# Side-chain swaps in a nanobody against a DUF3106 protein

The target is a DUF3106 domain-containing protein from Stenotrophomonas, or possibly one domain of it.

Target sequence: SPAQREALLAPLRDRWNGADPAQRQRMLSHGQRWQSMSPEERDKARRGLRRFEHMSPEQREQARALFGQMRDLSPTQRDAMRERWSQMTADERREWVRDNPPPAKPR

Starting nanobody, numbered sequentially: QVQLVESGGGLVQPGGRLRLSCAASGFTGKIYLQQWYRQSPGTERELVAAINTSFGIPDYGDSVKGRFTISRDNAKTTVYLEMNSLKPEDTATYYCSAKAGGKQYWGRGTQVTVSS

Here is the predicted structure of the unmutated complex.
Amino acid sequence: SPAQREALLAPLRDRWNGADPAQRQRMLSHGQRWQSMSPEERDKARRGLRRFEHMSPEQREQARALFGQMRDLSPTQRDAMRERWSQMTADERREWVRDNPPPAKPR
Amino acid sequence: QVQLVESGGGLVQPGGRLRLSCAASGFTGKIYLQQWYRQSPGTERELVAAINTSFGIPDYGDSVKGRFTISRDNAKTTVYLEMNSLKPEDTATYYCSAKAGGKQYWGRGTQVTVSS
């Protein structure tokens, strides 16, 4: 219905209307990347987004920090880094994030 | 001021070896990735090797795998590239690169020439 459509679209519209030019360019870039993804790639991204949405604020910060570094790594390095991360305790992860903070906004 | 200074380049015969060094200074943020690139005239810059600083995990371009080794000193201010079994096609300007705070920084490069 029109009301259901508006409830879905309003948050996006509000974010766009409140965004500065750099923020808007990022939104457009994300849309372009999404459109170029295969169905399998989109499914993987959706699963990752669902996990992220259920994380605590601390867990989200850790994920952003880890993802920020992994974006610059090769697949081999990413696999090794994921394995190392899986073996770390919560305290070790906090210490790592303190030393390797996520990139400054807007990323 | 941020600086990356390469050294150790030179002229060497095929089959020879060289060790490049890259000293980093002036960084206010943590360096999280250190890399070596190379470029020959008329070509694009090519990633040769990279090492992440948190866990020391290296990776290499296919053309140098098994012949080159990237490493860091314990103080983590200098990165090295050990180049063994050098070939004429390894001739290039080699550039040190580092990523910190979401930005990428470059050295001025050092020339490596492999000639018979």
């Amino acid at each position: 219905s029109p009301a259901q459509r508006e409830a879905l679209l309003a948050p996006l519209r509000d974010r766009w209307n409140g965004a500065d030019p750099a923020q808007r360019q990022r939104m457009l870039s994300h849309g372009q990347r999404w459109q170029s993804m295969s169905p399998e790639e989109r499914d993987k991204a959706r699963r990752g987004l669902r996990r992220f949405e259920h994380m605590s604020p601390e867990q989200r910060e850790q994920a952003r920090a880890l993802f920020g570094q992994m974006r610059d790594l090769s697949p081999t390095q990413r696999d090794a880094m994921r394995e190392r991360w899986s073996q770390m305790t919560a305290d070790e992860r906090r210490e790592w994030v303190r030393d390797n903070p996520p990139p400054a906004k807007p990323r | 001021q941020v600086q990356l200074v390469e050294s150790g380049g030179g002229l060497v015969q095929p089959g020879g070896r060289l060790r490049l060094s890259c000293a980093a200074s002036g960084f206010t943020g943590k360096i999280y990735l250190q890399q070596w690139y190379r470029q020959s005239p008329g070509t694009e810059r090519e990633l040769v090797a990279a090492i992440n600083t948190s866990f020391g995990i290296p990776d290499y371009g296919d053309s140098v795998k098994g012949r080159f080794t990237i490493s860091r000193d314990n103080a983590k201010t200098t990165v090295y590239l050990e180049m063994n079994s050098l070939k004429p096609e390894d001739t290039a300007t080699y550039y040190c690169s580092a990523k910190a705070g979401g930005k990428q920084y470059w050295g001025r490069g050092t020339q490596v020439t492999v000639s018979s």

All structures and outcomes here are computed predictions, untested by experiment.

## Step 1: L33N, A50Q and D59H

The binder carrying L33N, A50Q and D59H is predicted to underperform the starting design, which stays the parent sequence. In that design, CDR1's Leu33 packs against target Asp72 and Leu73, while in CDR2 Ala50 grazes target Gln77 and Asp59 hydrogen-bonds to target Ser74. The variant cannot be placed reliably, and no individual swap can be blamed.

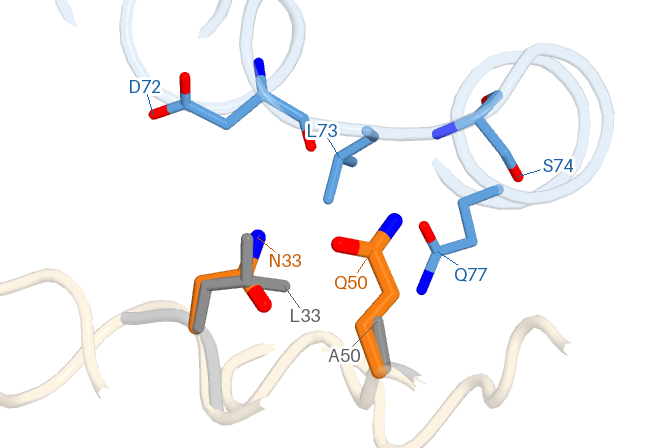
L33N and A50Q overlaid on the earlier pose near Asp72, Leu73, Ser74 and Gln77, with old side chains gray, new ones orange and target residues blue. Dashes in these pictures mark polar contacts in a single prediction; a bond that most other predictions lack is treated as absent in the text.

## Step 2: Y32E

The Y32E variant's engagement with the target likely fades, so it is dropped. Tyr32, in CDR1, rests against target Gln69 and hydrogen-bonds to Asp72. Glutamate yields no dependable pose, plausibly because it brings negative charge toward that aspartate.

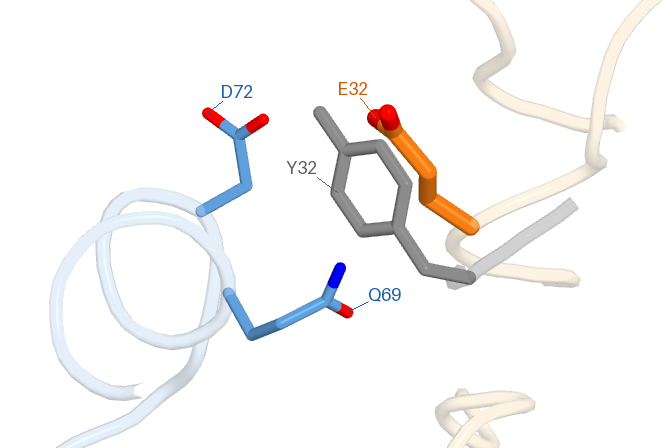
Y32E beside target Gln69 and Asp72.

## Step 3: Y32T, I57V and P58Q

For predicted binding, Y32T, I57V and P58Q together are harmful and are discarded. CDR2's Ile57 normally lies against target Gln77, Ala80 and Met81, whereas Pro58 only brushes Gln77. The new pose is uncertain, but shorter side chains at 32 and 57 may leave gaps.

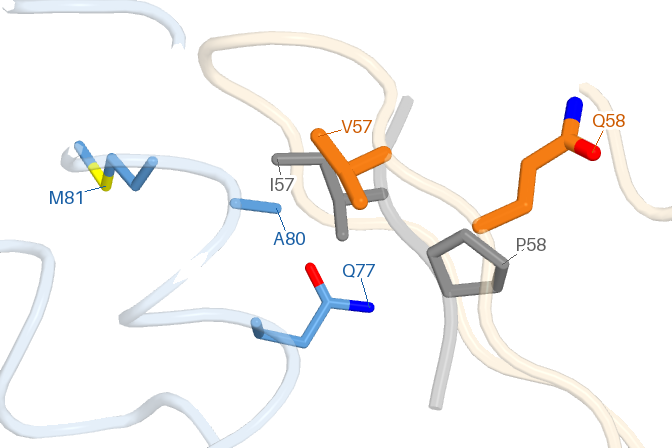
I57V and P58Q near target Gln77, Ala80 and Met81.

## Step 4: Y32K and K99S

When Y32K and K99S are applied, contact with the target should weaken, so the parent sequence stands. Both positions face target Asp72, with which CDR3's Lys99 forms a salt bridge. No convincing pose emerges, suggesting that lysine at 32 cannot replace what the original pair supplies.

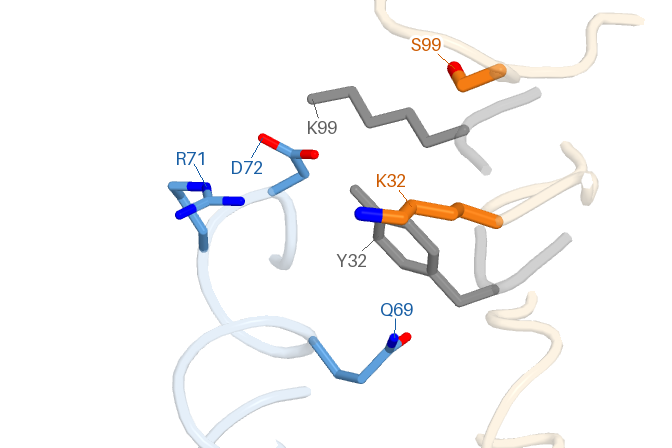
Y32K and K99S near target Gln69, Arg71 and Asp72.

## Step 5: L33R

The binder carrying L33R is predicted to fall far below the parent sequence and is set aside. It has no trustworthy pose. Although target Asp72 is nearby, Leu33 also touches Leu73, and that nonpolar contact probably suits a long, charged side chain poorly.

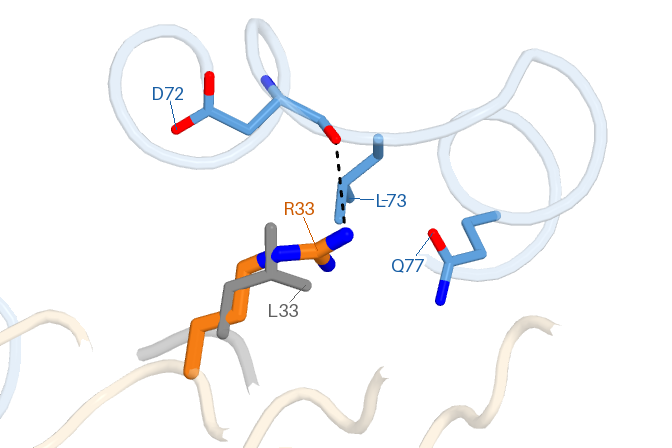
L33R near target Asp72, Leu73 and Gln77.

## Step 6: K99H

The K99H variant's engagement likely intensifies, and it becomes the parent sequence. Lysine's salt bridge to target Asp72 gives way to a histidine hydrogen bond, with packing retained. The less flexible histidine may cost less to hold in place, though the contacts alone do not explain the gain.

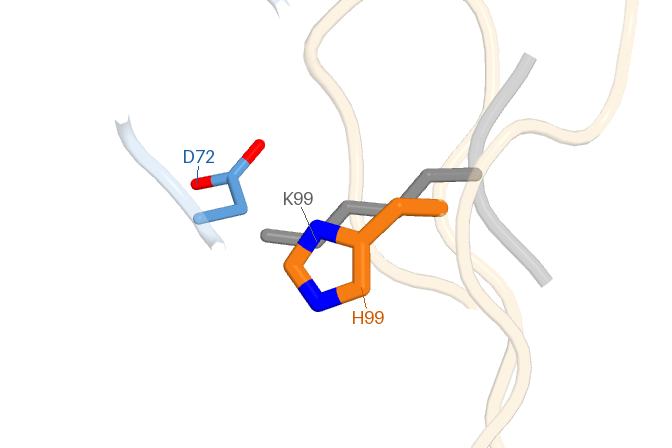
K99H beside target Asp72.

## Step 7: Y32N, S54F and F55Y

In the prediction, Y32N, S54F and F55Y are very harmful together and are not kept. In CDR2, Ser54 ordinarily hydrogen-bonds to target Trp96, and Phe55 nestles among Met81, Arg84, Met88 and Trp96. With the pose unresolved, crowding this largely nonpolar patch and losing Tyr32's ring are both possible causes.

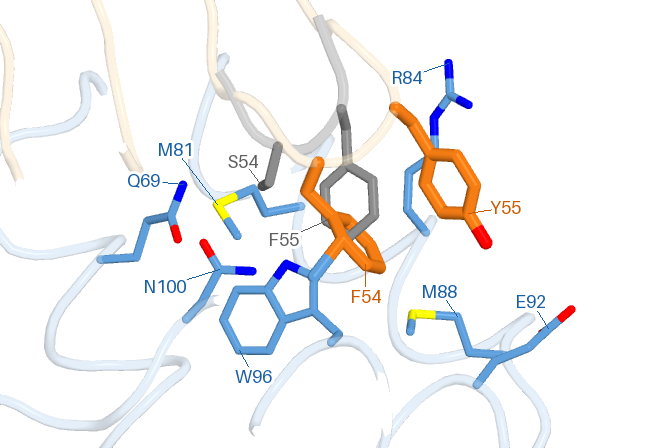
S54F and F55Y near target Met81, Arg84, Met88 and Trp96.

## Step 8: L33H and F55D

With L33H and F55D, contact should weaken sharply, and the parent sequence stays. Both swaps replace hydrophobic side chains with polar ones, and no reliable pose results. Burying aspartate among the target's methionines and Trp96 would probably be costly, although its effect is not isolated.

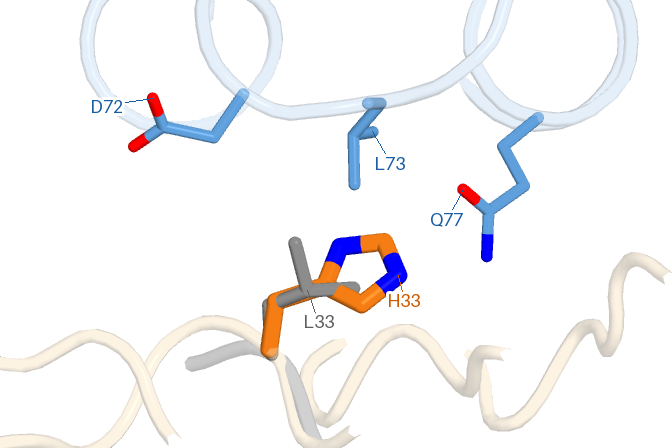
L33H overlaid on the earlier pose near target Asp72, Leu73 and Gln77.

## Step 9: Y32R and G102D

The binder carrying Y32R and G102D is predicted to outperform the parent sequence and replaces it. Arg32 trades tyrosine's hydrogen bond to target Asp72 for a salt bridge and also bonds to Arg71's backbone, despite their like charges. In CDR3, where glycine merely skimmed Arg71, Asp102 pairs with target Arg71 and Arg107.

Complementary charges plausibly help, but the swaps share the credit. Meanwhile, binder Ser54 gains contact with Gln69 and loses its Trp96 hydrogen bond, and Lys30 stops packing against target Asn100.

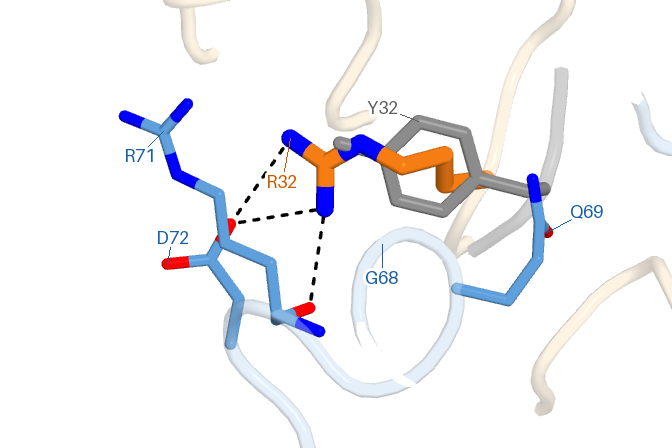
Y32R near target Gly68, Gln69, Arg71 and Asp72.

## Step 10: K30P, N52E and G101Y

With K30P, N52E and G101Y, engagement likely intensifies, and all three enter the parent sequence. CDR1's Pro30 gives up lysine's hydrogen bond to target Asn100. In CDR2, Asn52 touched target Leu73; the longer Glu52 also reaches Met81 and hydrogen-bonds to Gln69. CDR3's Tyr101 lies against target Gly68 and Pro103, where glycine only grazed Arg71.

Binder Arg32 gains hydrogen bonds with Gly68 and Gln69, while Asp102 loses its Arg71 bridge. The richer network around Gln69 may explain the gain.

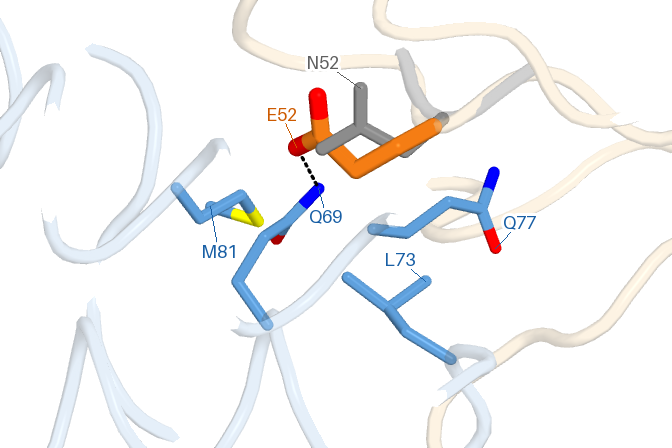
N52E near target Gln69, Leu73, Gln77 and Met81.

## Step 11: R32Y, T53S and S54T

For modelled binding, R32Y, T53S and S54T are severely harmful and are discarded. Tyr32 reaches target Asp72 and Arg107 but lacks arginine's salt bridge and its bonds to Gly68 and Gln69. In CDR2, Ser53 loses threonine's Gln69 hydrogen bond, and Thr54 keeps the parent's bond to Trp96 but leaves Gln69. Binder Glu52 also loses its Gln69 bond, suggesting that the network unravels.

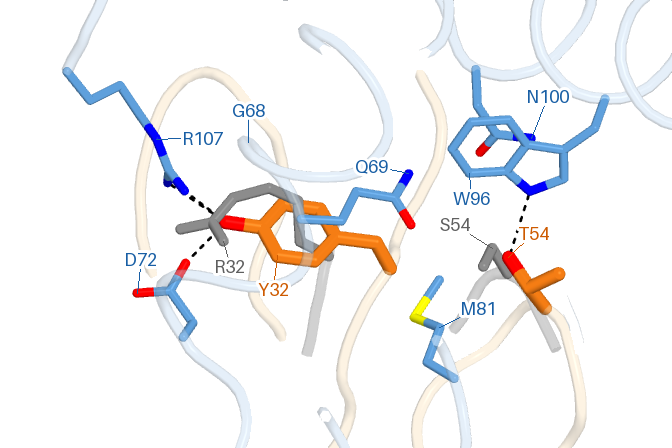
R32Y and S54T near target Gly68, Gln69, Asp72 and Trp96.

## Step 12: S54N

When S54N is applied, contact should weaken greatly, so serine stays. Asparagine keeps the hydrogen bond to target Trp96 and adds bonds to Gln69 and Asn100. However, binder Arg32 and Glu52 lose theirs to Gln69, and Arg32 also releases Gly68. The larger side chain seems to gain partners at its neighbours' expense.

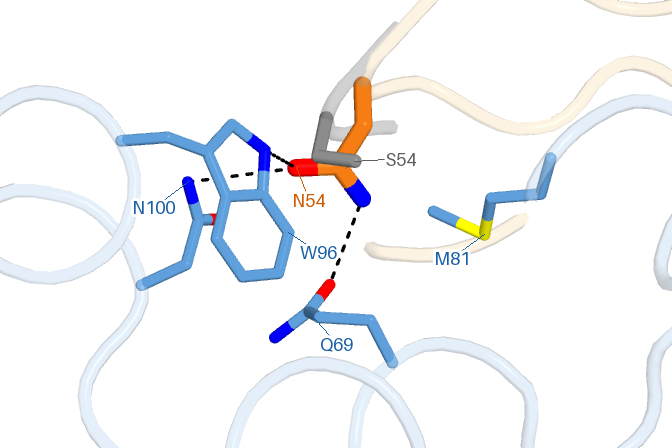
S54N among target Gln69, Met81, Trp96 and Asn100.

## Step 13: S54T, F55L and D59N

The binder carrying S54T, F55L and D59N is predicted to trail the parent sequence badly and is dropped. Thr54 preserves serine's contacts and adds target Asn100. Leu55 bonds to Arg84 through the backbone but loses Met88 and Trp96, and Asn59 lacks aspartate's hydrogen bond to Ser74. Any of these changes could contribute.

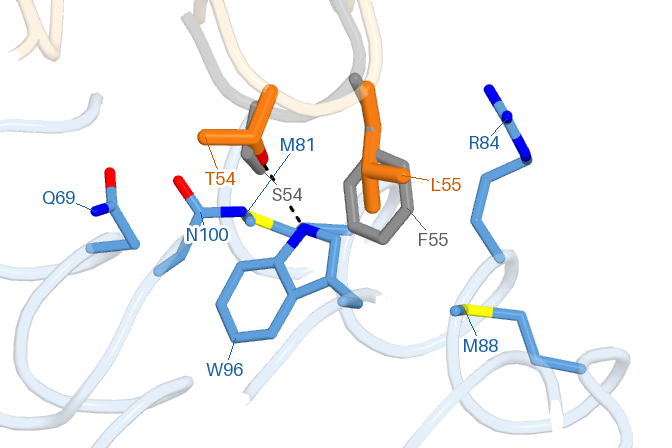
S54T and F55L near target Gln69, Met81, Arg84, Met88 and Trp96.

## Step 14: R32Y, S54W and I57P

With R32Y, S54W and I57P, engagement likely fades steeply, leaving the parent sequence in place. No credible pose is found. Tyrosine removes the charge facing target Asp72, and tryptophan may crowd Trp96. Proline, lacking an amide hydrogen and restricting the loop, could disrupt Ile57's backbone bond to target Gln77.

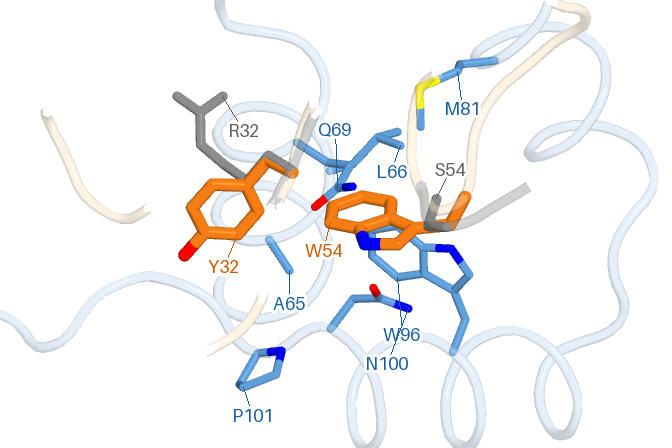
R32Y and S54W overlaid on the earlier pose near target Gln69, Met81 and Trp96.

## Step 15: F55L, I57L and Y101N

For predicted binding, F55L, I57L and Y101N are harmful and are not adopted. Leu55 retains phenylalanine's partners this time. Leu57 keeps the backbone bond to target Gln77 but stops packing against it, and Asn101 finds no stable partner. Binder Thr53 and Ser54 also part from Gln69, so a subtly altered CDR2 fit may be responsible.

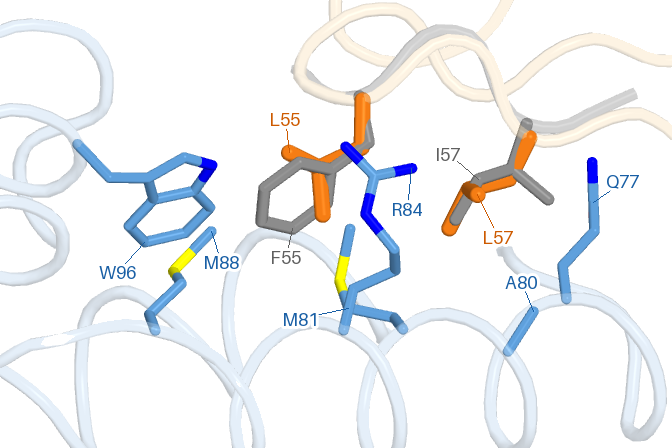
F55L and I57L near target Gln77, Ala80, Met81 and Trp96.

## Step 16: Y101G

When Y101G is applied, predicted binding stays about the same, and the parent sequence keeps tyrosine. Glycine gives up packing on target Gly68 and Pro103, and binder Arg32 loses its Gly68 bond, but Asp102 regains the Arg71 salt bridge. These changes may offset each other; either way, Tyr101 appears dispensable.

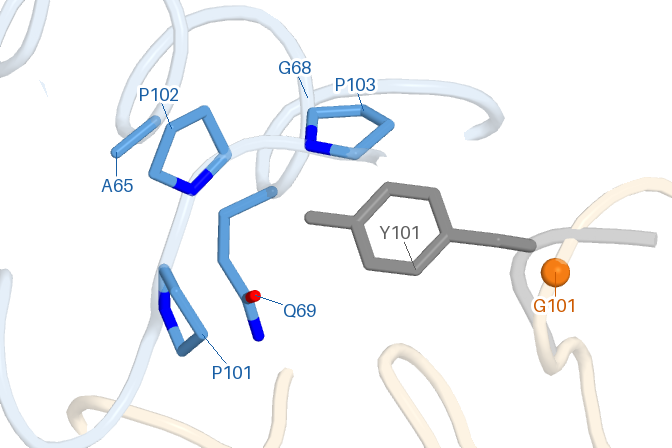
Y101G near target Gly68, Gln69 and Pro103.

## Step 17: E52A

The binder carrying E52A is predicted to underperform the parent sequence, so glutamate remains. Alanine still touches target Leu73 but reaches neither Gln69 nor Met81. Binder Arg32 and Thr53 also lose their bonds to Gln69, and Ser54 its packing there, suggesting that Glu52 helps organize this network.

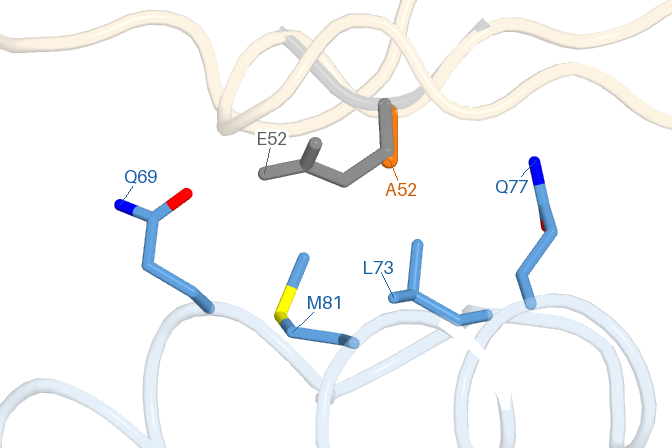
E52A near target Gln69, Leu73 and Met81.

## Step 18: S54L

The S54L variant's engagement likely fades, and it is set aside. Leucine adds packing against target Met81 and Trp85 but cannot make serine's hydrogen bond to Trp96. Binder Phe55 shifts from Trp96 to Trp85, and Glu52 loses its Gln69 bond. As with asparagine, extra bulk appears to unsettle the neighbours.

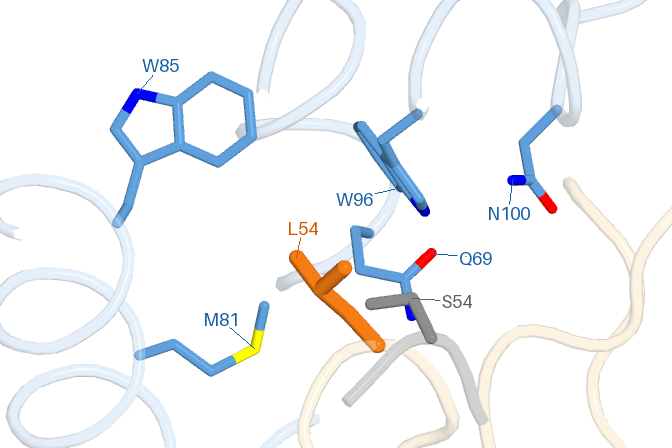
S54L among target Gln69, Met81, Trp85 and Trp96.

## Step 19: F55M and Y101G

For predicted binding, F55M and Y101G are roughly inconsequential, and the parent sequence is retained. Met55 packs against target Met81, Arg84 and Trp96, losing Met88 but adding a backbone bond to Arg84. Gly101 again forgoes tyrosine's packing, Asp102 recovers its Arg71 bridge, and some hydrogen bonds to Gly68 and Gln69 lapse. Since Y101G alone changes little, flexible, hydrophobic methionine seems a workable substitute for phenylalanine.

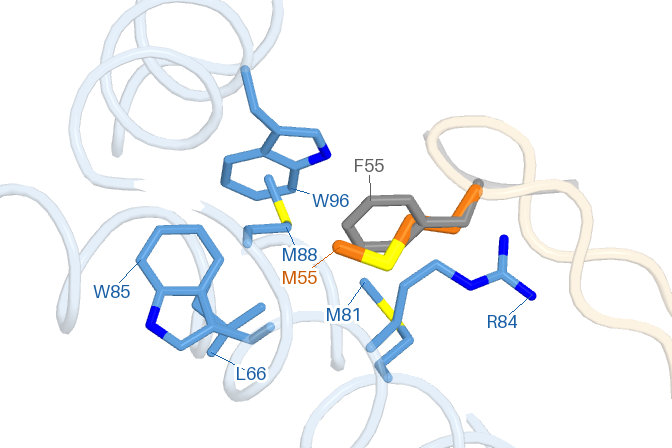
F55M near target Met81, Arg84, Met88 and Trp96.

## The resulting design

The best design comes from step 10 and carries K30P, Y32R, N52E, K99H, G101Y and G102D. It is predicted to bind far better than the starting nanobody, with a confidently modelled interface.

Final sequence: QVQLVESGGGLVQPGGRLRLSCAASGFTGPIRLQQWYRQSPGTERELVAAIETSFGIPDYGDSVKGRFTISRDNAKTTVYLEMNSLKPEDTATYYCSAHAYDKQYWGRGTQVTVSS

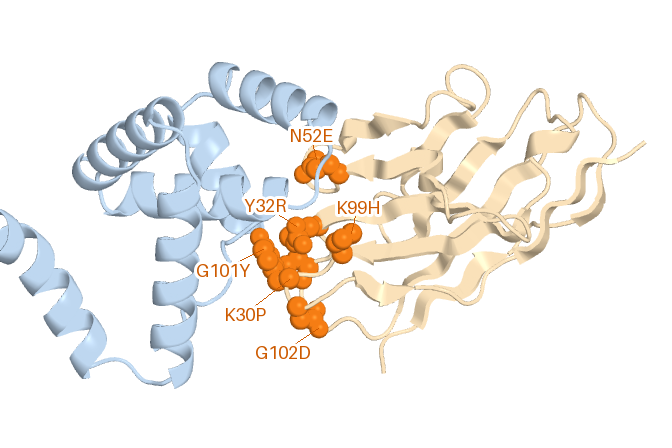
The whole final complex, with the target pale blue, the binder pale orange and side chains that differ from the start as orange spheres.

## What this target wants from a binder

Around target Asp72, the predictions favor binder Arg32 for a salt bridge, His99 for a hydrogen bond and nonpolar Leu33 reaching Leu73. Arg32 arrives together with Asp102, so their separate contributions remain unknown. At target Gln69, they favor a polar network of Arg32, Glu52 and Thr53, beside a small Ser54 that bonds to Trp96.

For the patch formed by target Met81, Arg84, Met88 and Trp96, they favor a sizeable hydrophobic side chain at binder position 55: phenylalanine, or apparently methionine. Ile57 and Asp59 are worth keeping against target Gln77 and Ser74, though neither is changed alone. Position 101 accepts tyrosine or glycine.

The predictions argue against glutamate at 32, arginine at 33, alanine at 52 and larger side chains at 54, where new contacts tend to come at the cost of the Gln69 network.